A tryptophan, the only one in the chain, sat on a helix beside a beta strand, and together that helix and strand formed much of the site. The target was a universal stress protein family protein from Ilumatobacter, and its partner was an 80-residue minibinder. Every structure and binding verdict here came from computation, with no experiment behind it.

The target sequence: MNTPTPSTEPTATSTDRATVVLVDPTSPDGETSLDALHDADRHVLIVVLTSGRACNALRNRAHDQGVSVTSAAWSYLEEVALRVSRSGRVVGTIVASGPDAAYELISVVAEHPCERIVLPASTARIDRMLPRRLTRQTPVVVETAAFASA

The starting binder: LRNYFSRRYVASDFEDAVSAEVVKSPDGDYFVKITLKEDPRKIEFVGLEIRREGDTLYVTIFVRLRGESRSRVYYYEIPR

In the starting model, the binder's sixth strand paired with the target's strand, V73 and Y75 bonding backbone to backbone with target T93 and V91. Binder V73 also rested against the tryptophan, W74. The binder's fourth strand ran along the target's N-terminal loop. Each step mutated the working design, meaning the best binder so far.

Step one combined E44I, R70D and P79S. E44 had grazed target E111 and H112, R70 had made a salt bridge and a hydrogen bond with target E104, and P79 had no lasting contact. The variant was predicted to be strongly affinity-lowering, and no reliable complex emerged. An aspartate facing a glutamate plausibly turned attraction into repulsion, though the mutations could not be judged separately.

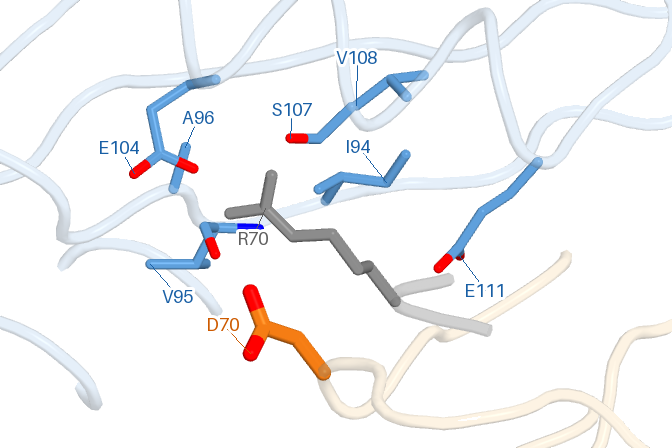
R70D near target E104, S107 and E111, with the old side chain gray, the new one orange and target residues blue. Dashes in these pictures mark polar contacts in a single prediction; some don't hold up in repeat predictions, and the text doesn't count them.

Step two brought E44A, Y75F and Y76L. E44 lay at the fringe, but Y75 had hydrogen-bonded to target E78 and pressed against A81, L82 and T93, while Y76 covered target A12 and G88 through V90. Predicted affinity fell far below the working design's. A44 lost touch with the target, F75 kept its backbone pairing but not the bond to E78, and L76 only skimmed the surface. Losing a hydroxyl and a broad ring together probably cost a good deal.

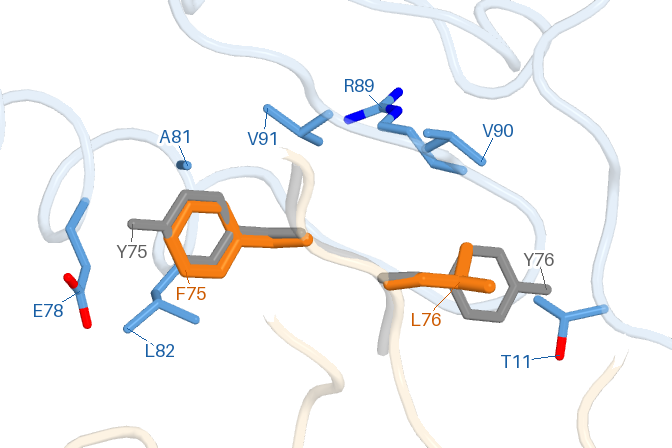
Y75F and Y76L with target E78, A81, L82, R89 and V90.

Step three tried R70E, Y75W and Y76F, replacing the partner of target E104 and the tyrosines lying on target E78 and V90. The variant was expected to bind much less strongly than the working design, and it could not be placed with confidence. Charge reversal was one suspect, and a bulky tryptophan lacking tyrosine's hydroxyl was another.

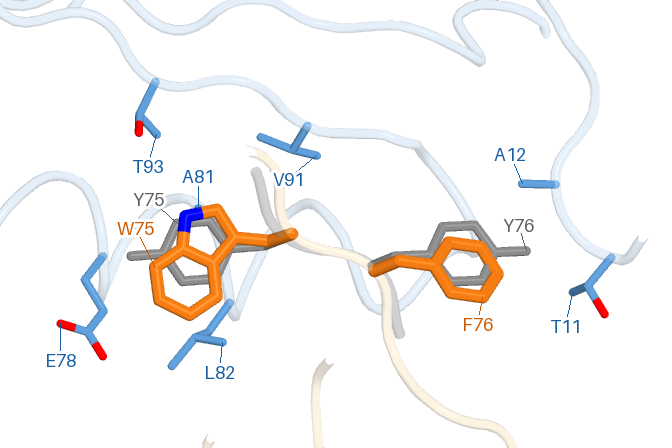
Y75W and Y76F among target A12, E78, A81, L82 and V91.

Step four was Y75D alone, removing the ring that spanned the target's helix and strand. The binder was predicted to hold on far more loosely, with no dependable binding mode. Aspartate is too short to cover target A81 and L82, and its negative charge would likely sit badly near E78.

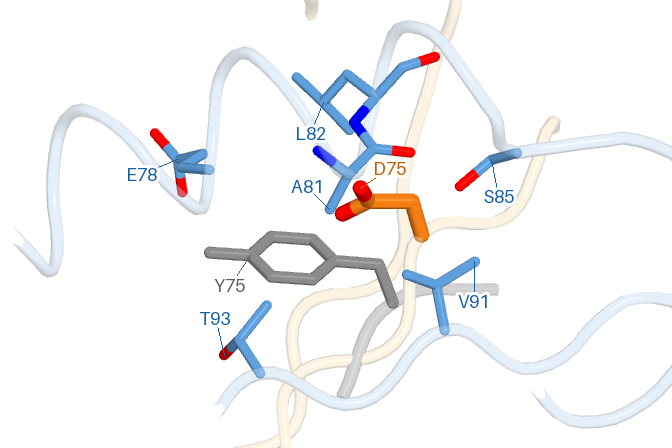
Y75D laid onto the earlier design's pose, beside target E78, A81 and L82.

Step five, F31Y, added a hydroxyl to a third-strand ring that leaned on target L82 and S85. Computed binding weakened. Y31 kept those contacts and hydrogen-bonded to the backbone of L82, yet binder S25 lost its contact with L82, and binder R70 its bond to the backbone of target E104. A new hydrogen bond need not be a net gain, since a polar group must shed water to make it.

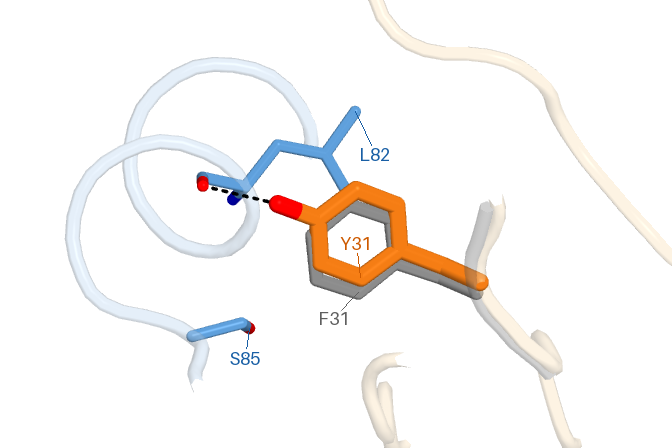
F31Y against target L82 and S85.

Step six, F31Q, put an amide in place of the same ring over target L82. This presumably made the binder far inferior to the working design, and the model gave no trustworthy complex. A flexible, polar side chain was probably a poor cover for leucine.

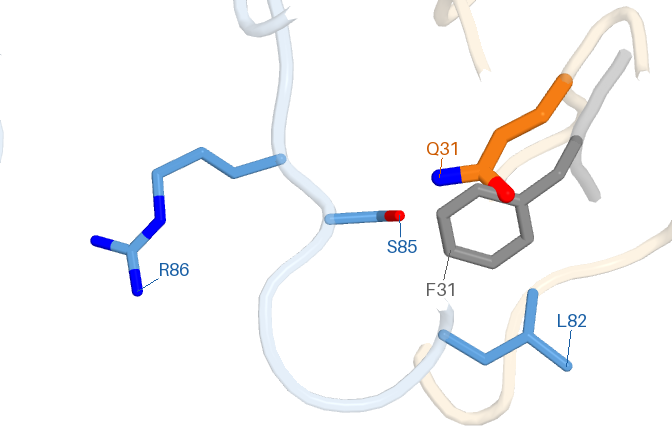
F31Q near target L82, S85 and R86.

Step seven joined K33R, L48T and E53F. K33 had formed a salt bridge with target E78, L48 had both backbone and packing contacts with target A12, and E53 had no regular partner. The set was predicted to lower affinity sharply, leaving the complex uncertain. Arginine preserved the charge and threonine could still offer its backbone, so the contacts did not reveal the cause.

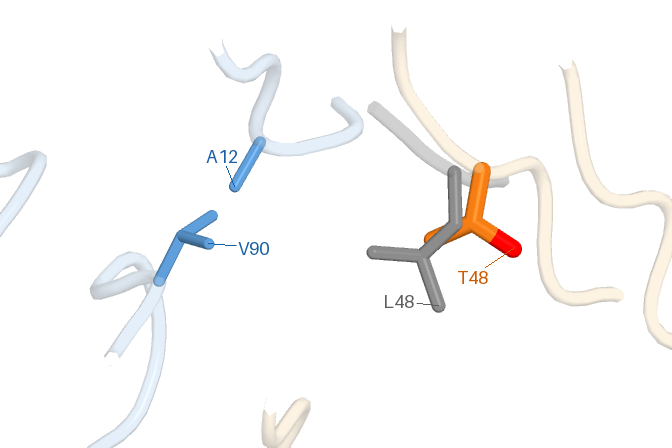
L48T beside target A12 and V90.

Step eight was R52I, at a fourth-strand position with no persistent target contact. Predicted affinity increased, and this variant became the working design. I52 stayed clear of the target too, and binder R70 even lost its bond to the backbone of target E104. Isoleucine favors beta strands and may have steadied the binder, but the interface offered no explanation.

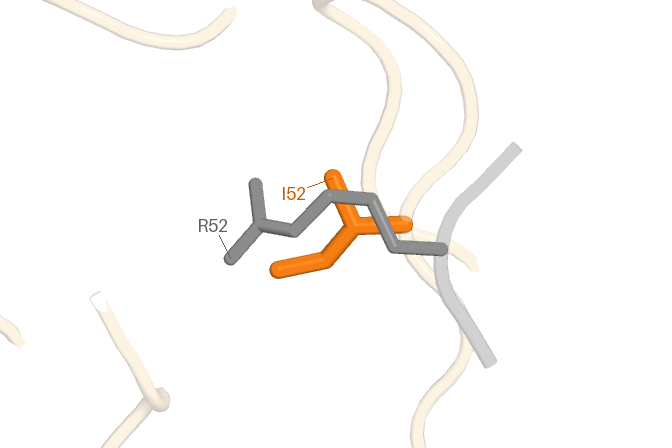
R52I, with no target residue close enough to be drawn.

Step nine made E44N, V46A and I50L along the same strand. E44 had brushed target E111 and H112, V46 had paired with the backbone of target S14, and I50 had just reached target E9. The variant was predicted to bind more strongly, so all three were carried forward. N44 stayed marginal, A46 still bonded to S14, and the backbone of L50 now bonded to target T11. Binder R72 and Y74 gained packing on target I94 and L45, while binder R70 lost contacts with E111 and S71 with I94. Better seating along the loop, or one less negative charge near E111, may have helped, but no mutation could be singled out.

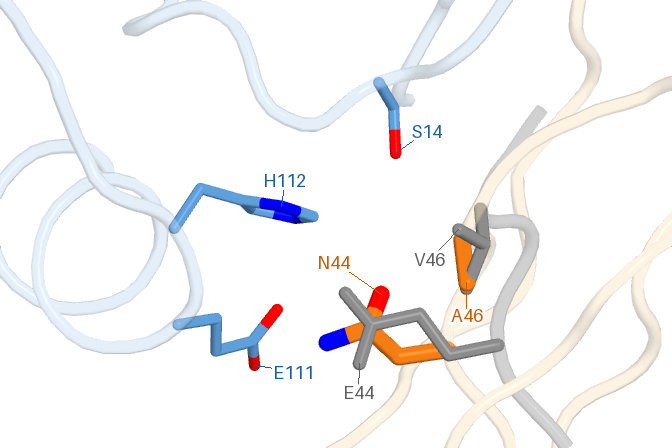
V46A and E44N with target S14, E111 and H112.

Step ten introduced F45I, L48M and R70S. F45 had rested on target V90, L48 had paired with target A12, and R70 by now engaged target I94, E104 and S107. The modelled hold on the target was much looser than the working design's. I45 left V90, M48 lost the backbone pairing, and S70 made no lasting contact. Several separate footholds seemed to have gone at once.

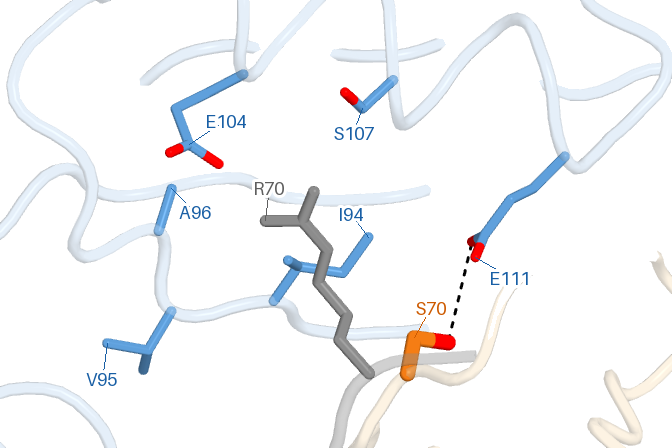
R70S near target I94, E104 and S107.

Step eleven, E68R, reversed the charge of a loop residue that had only brushed target E111. Predicted binding was essentially unchanged, and the mutation was not kept. R68 hydrogen-bonded to target S107 and lay against E111, and binder R70 gained a salt bridge to E111. Such contacts at the rim may have been too exposed to water to add much.

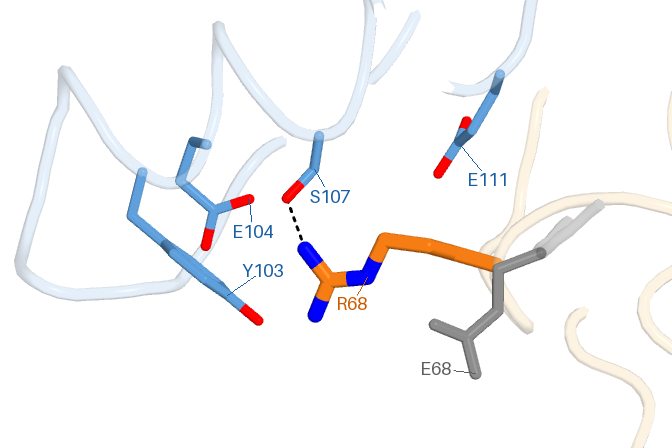
E68R alongside target S107 and E111.

Step twelve grouped F31Y, S71G and E77D. F31 had covered target L82 and S85, S71 had grazed target W74, and E77 had bonded to the backbone of target S87. The model rated the result inferior to the working design. Y31 and G71 touched much the same residues, but the shorter D77 lost its bond. F31Y had already fared worse alone and might have accounted for the decline.

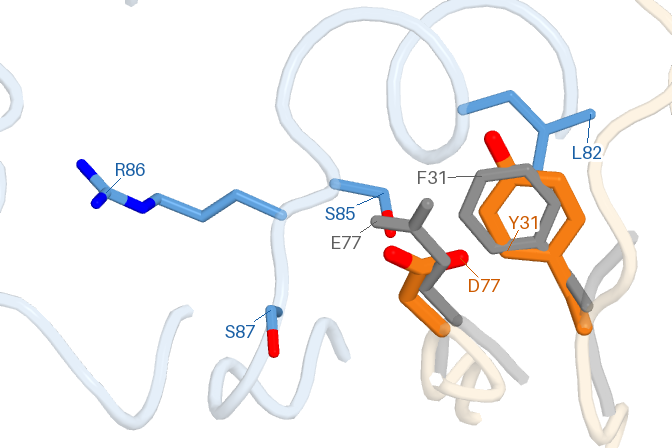
F31Y and E77D with target L82, S85, R86 and S87.

Step thirteen was N44Y, where the asparagine had sat lightly beside target E111 and H112. It was predicted to be affinity-lowering. The tyrosine found no steady partner, and binder S71 replaced R72 against target I94. The larger ring may have nudged the neighboring contacts while contributing none itself.

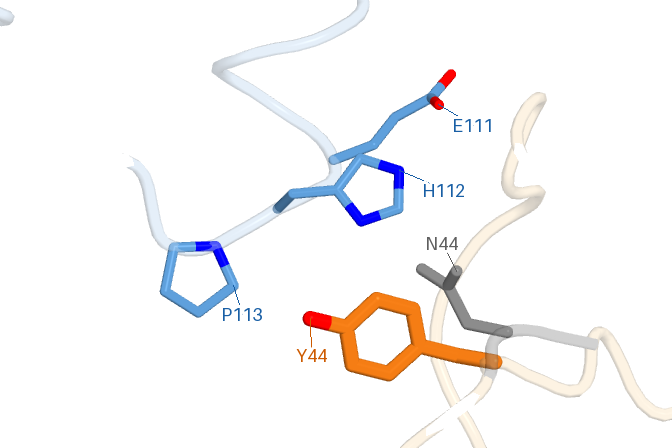
N44Y near target E111, H112 and P113.

Step fourteen, E68Y, returned to the loop glutamate at the edge of target E111. Computed affinity roughly matched the working design's, which stayed as it was. Y68 settled against E111 to no evident benefit. With glutamate, arginine and tyrosine all faring alike, the position appeared permissive.

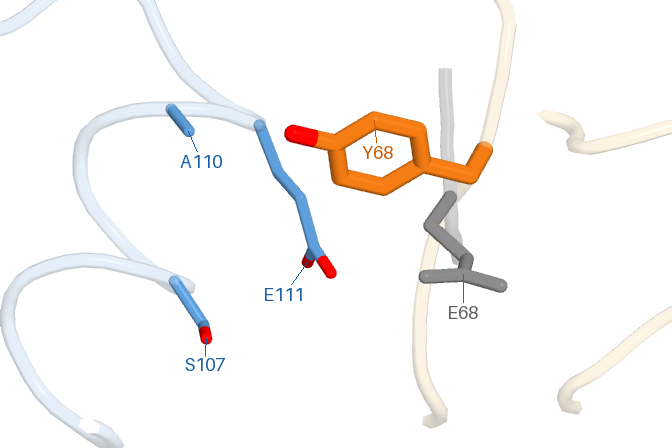
E68Y beside target S107, A110 and E111.

Step fifteen combined F31Y, K33F and L50F. The old residues had, respectively, covered target L82 and S85, formed the salt bridge to target E78, and made a backbone bond to target T11. The variant was expected to bind far less strongly, and no convincing complex formed. Phenylalanine cannot make a salt bridge, which likely added to the cost already seen for F31Y.

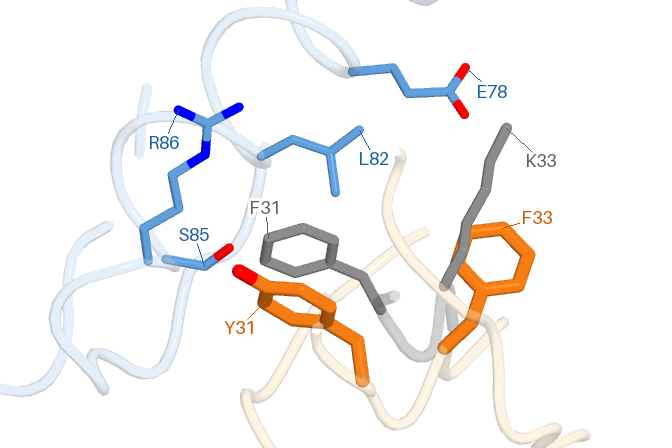
F31Y and K33F near target E78, L82 and S85.

Step sixteen, F31I, swapped the ring on target L82 and S85 for a branched hydrocarbon. The binder was predicted to hold on about as tightly as before, and F31 was retained. I31 gave up S85 but still packed against L82. Set beside the tyrosine and glutamine results, this suggested that a nonpolar surface mattered more here than an aromatic ring.

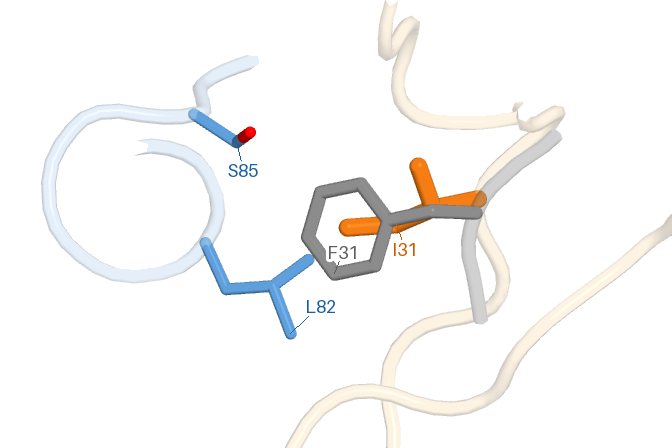
F31I against target L82 and S85.

Step seventeen brought L48A, R70Y and R72K. L48 had paired with target A12, R70 had reached target I94, E104 and S107, and R72 had lain on I94. Modelled binding weakened greatly. Y70 still touched I94, and both Y70 and K72 engaged target E111, but the links to E104 and S107 vanished, as did the backbone pairing with A12. The new contacts were apparently poor substitutes.

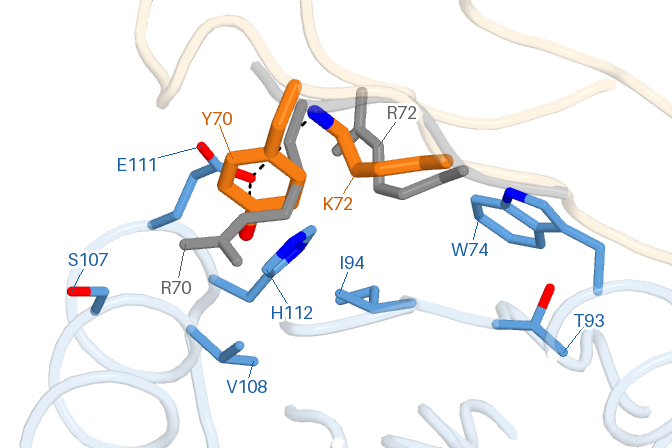
R70Y and R72K with target I94, S107 and E111.

Step eighteen tried F31S, E49M and Y75H. F31 had rested on target L82 and S85, E49 on target P10, and Y75 on target A81 and T93 while bonding to E78. Together the mutations presumably left the binder far inferior to the working design. M49 still met P10, but S31 scarcely reached the helix, and H75 kept its backbone pairing without the bond to E78. Both smaller side chains probably loosened the grip on that helix.

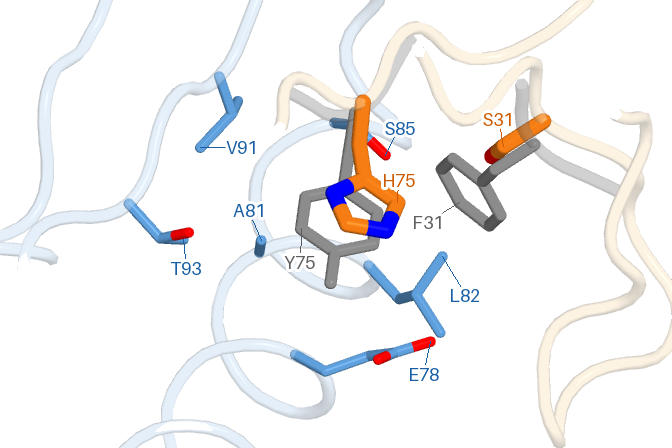
Y75H and F31S with target E78, A81, L82 and S85.

Step nineteen was E77K, replacing the glutamate that bonded to the backbone of target S87. It was predicted to be affinity-preserving and was not adopted. K77 lost the bond and lay against target R86 instead. Tolerating the opposite charge suggested that neither the charge nor that bond was decisive.

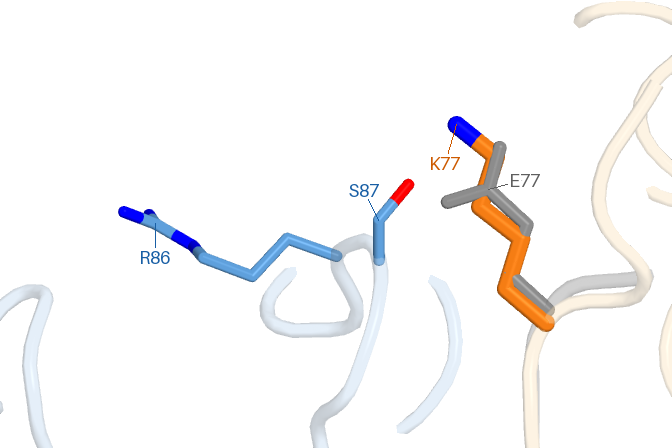
E77K beside target R86 and S87.

The best design overall was the one from step nine, carrying E44N, V46A, I50L and R52I. It was predicted to bind far better than the start, with a confidently modelled interface.

Its sequence: LRNYFSRRYVASDFEDAVSAEVVKSPDGDYFVKITLKEDPRKINFAGLELRIEGDTLYVTIFVRLRGESRSRVYYYEIPR

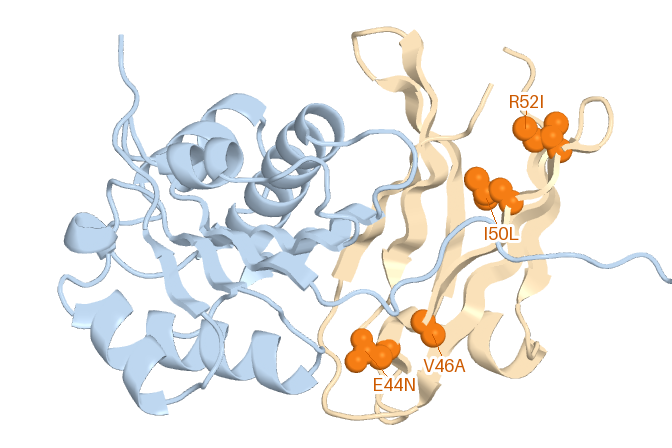
The final complex, with the target pale blue, the binder pale orange and side chains that differ from the start as orange spheres.

The predictions favored a binder held by backbone bonds along two strands: positions 73 and 75 against target T93 and V91, and positions 46, 48 and 50 against target S14, A12 and T11. On the target's helix, they favored tyrosine at binder position 75, whose ring covered A81 while its hydroxyl could reach E78, and a nonpolar phenylalanine or isoleucine at 31 over L82. Aspartate at 75 and glutamine or tyrosine at 31 were best avoided.

They also favored keeping binder K33 opposite target E78, R70 opposite target E104, L48 by target A12, and the rings of F45 and Y76 on target V90, although these were only ever changed alongside other residues. Binder positions 68 and 77 accepted either charge, whereas tyrosine at 44 was unwelcome. Adding contacts at the rim brought no predicted gain by itself. The gains came from the binder's fourth strand, including an isoleucine at 52 that made no steady contact with the target.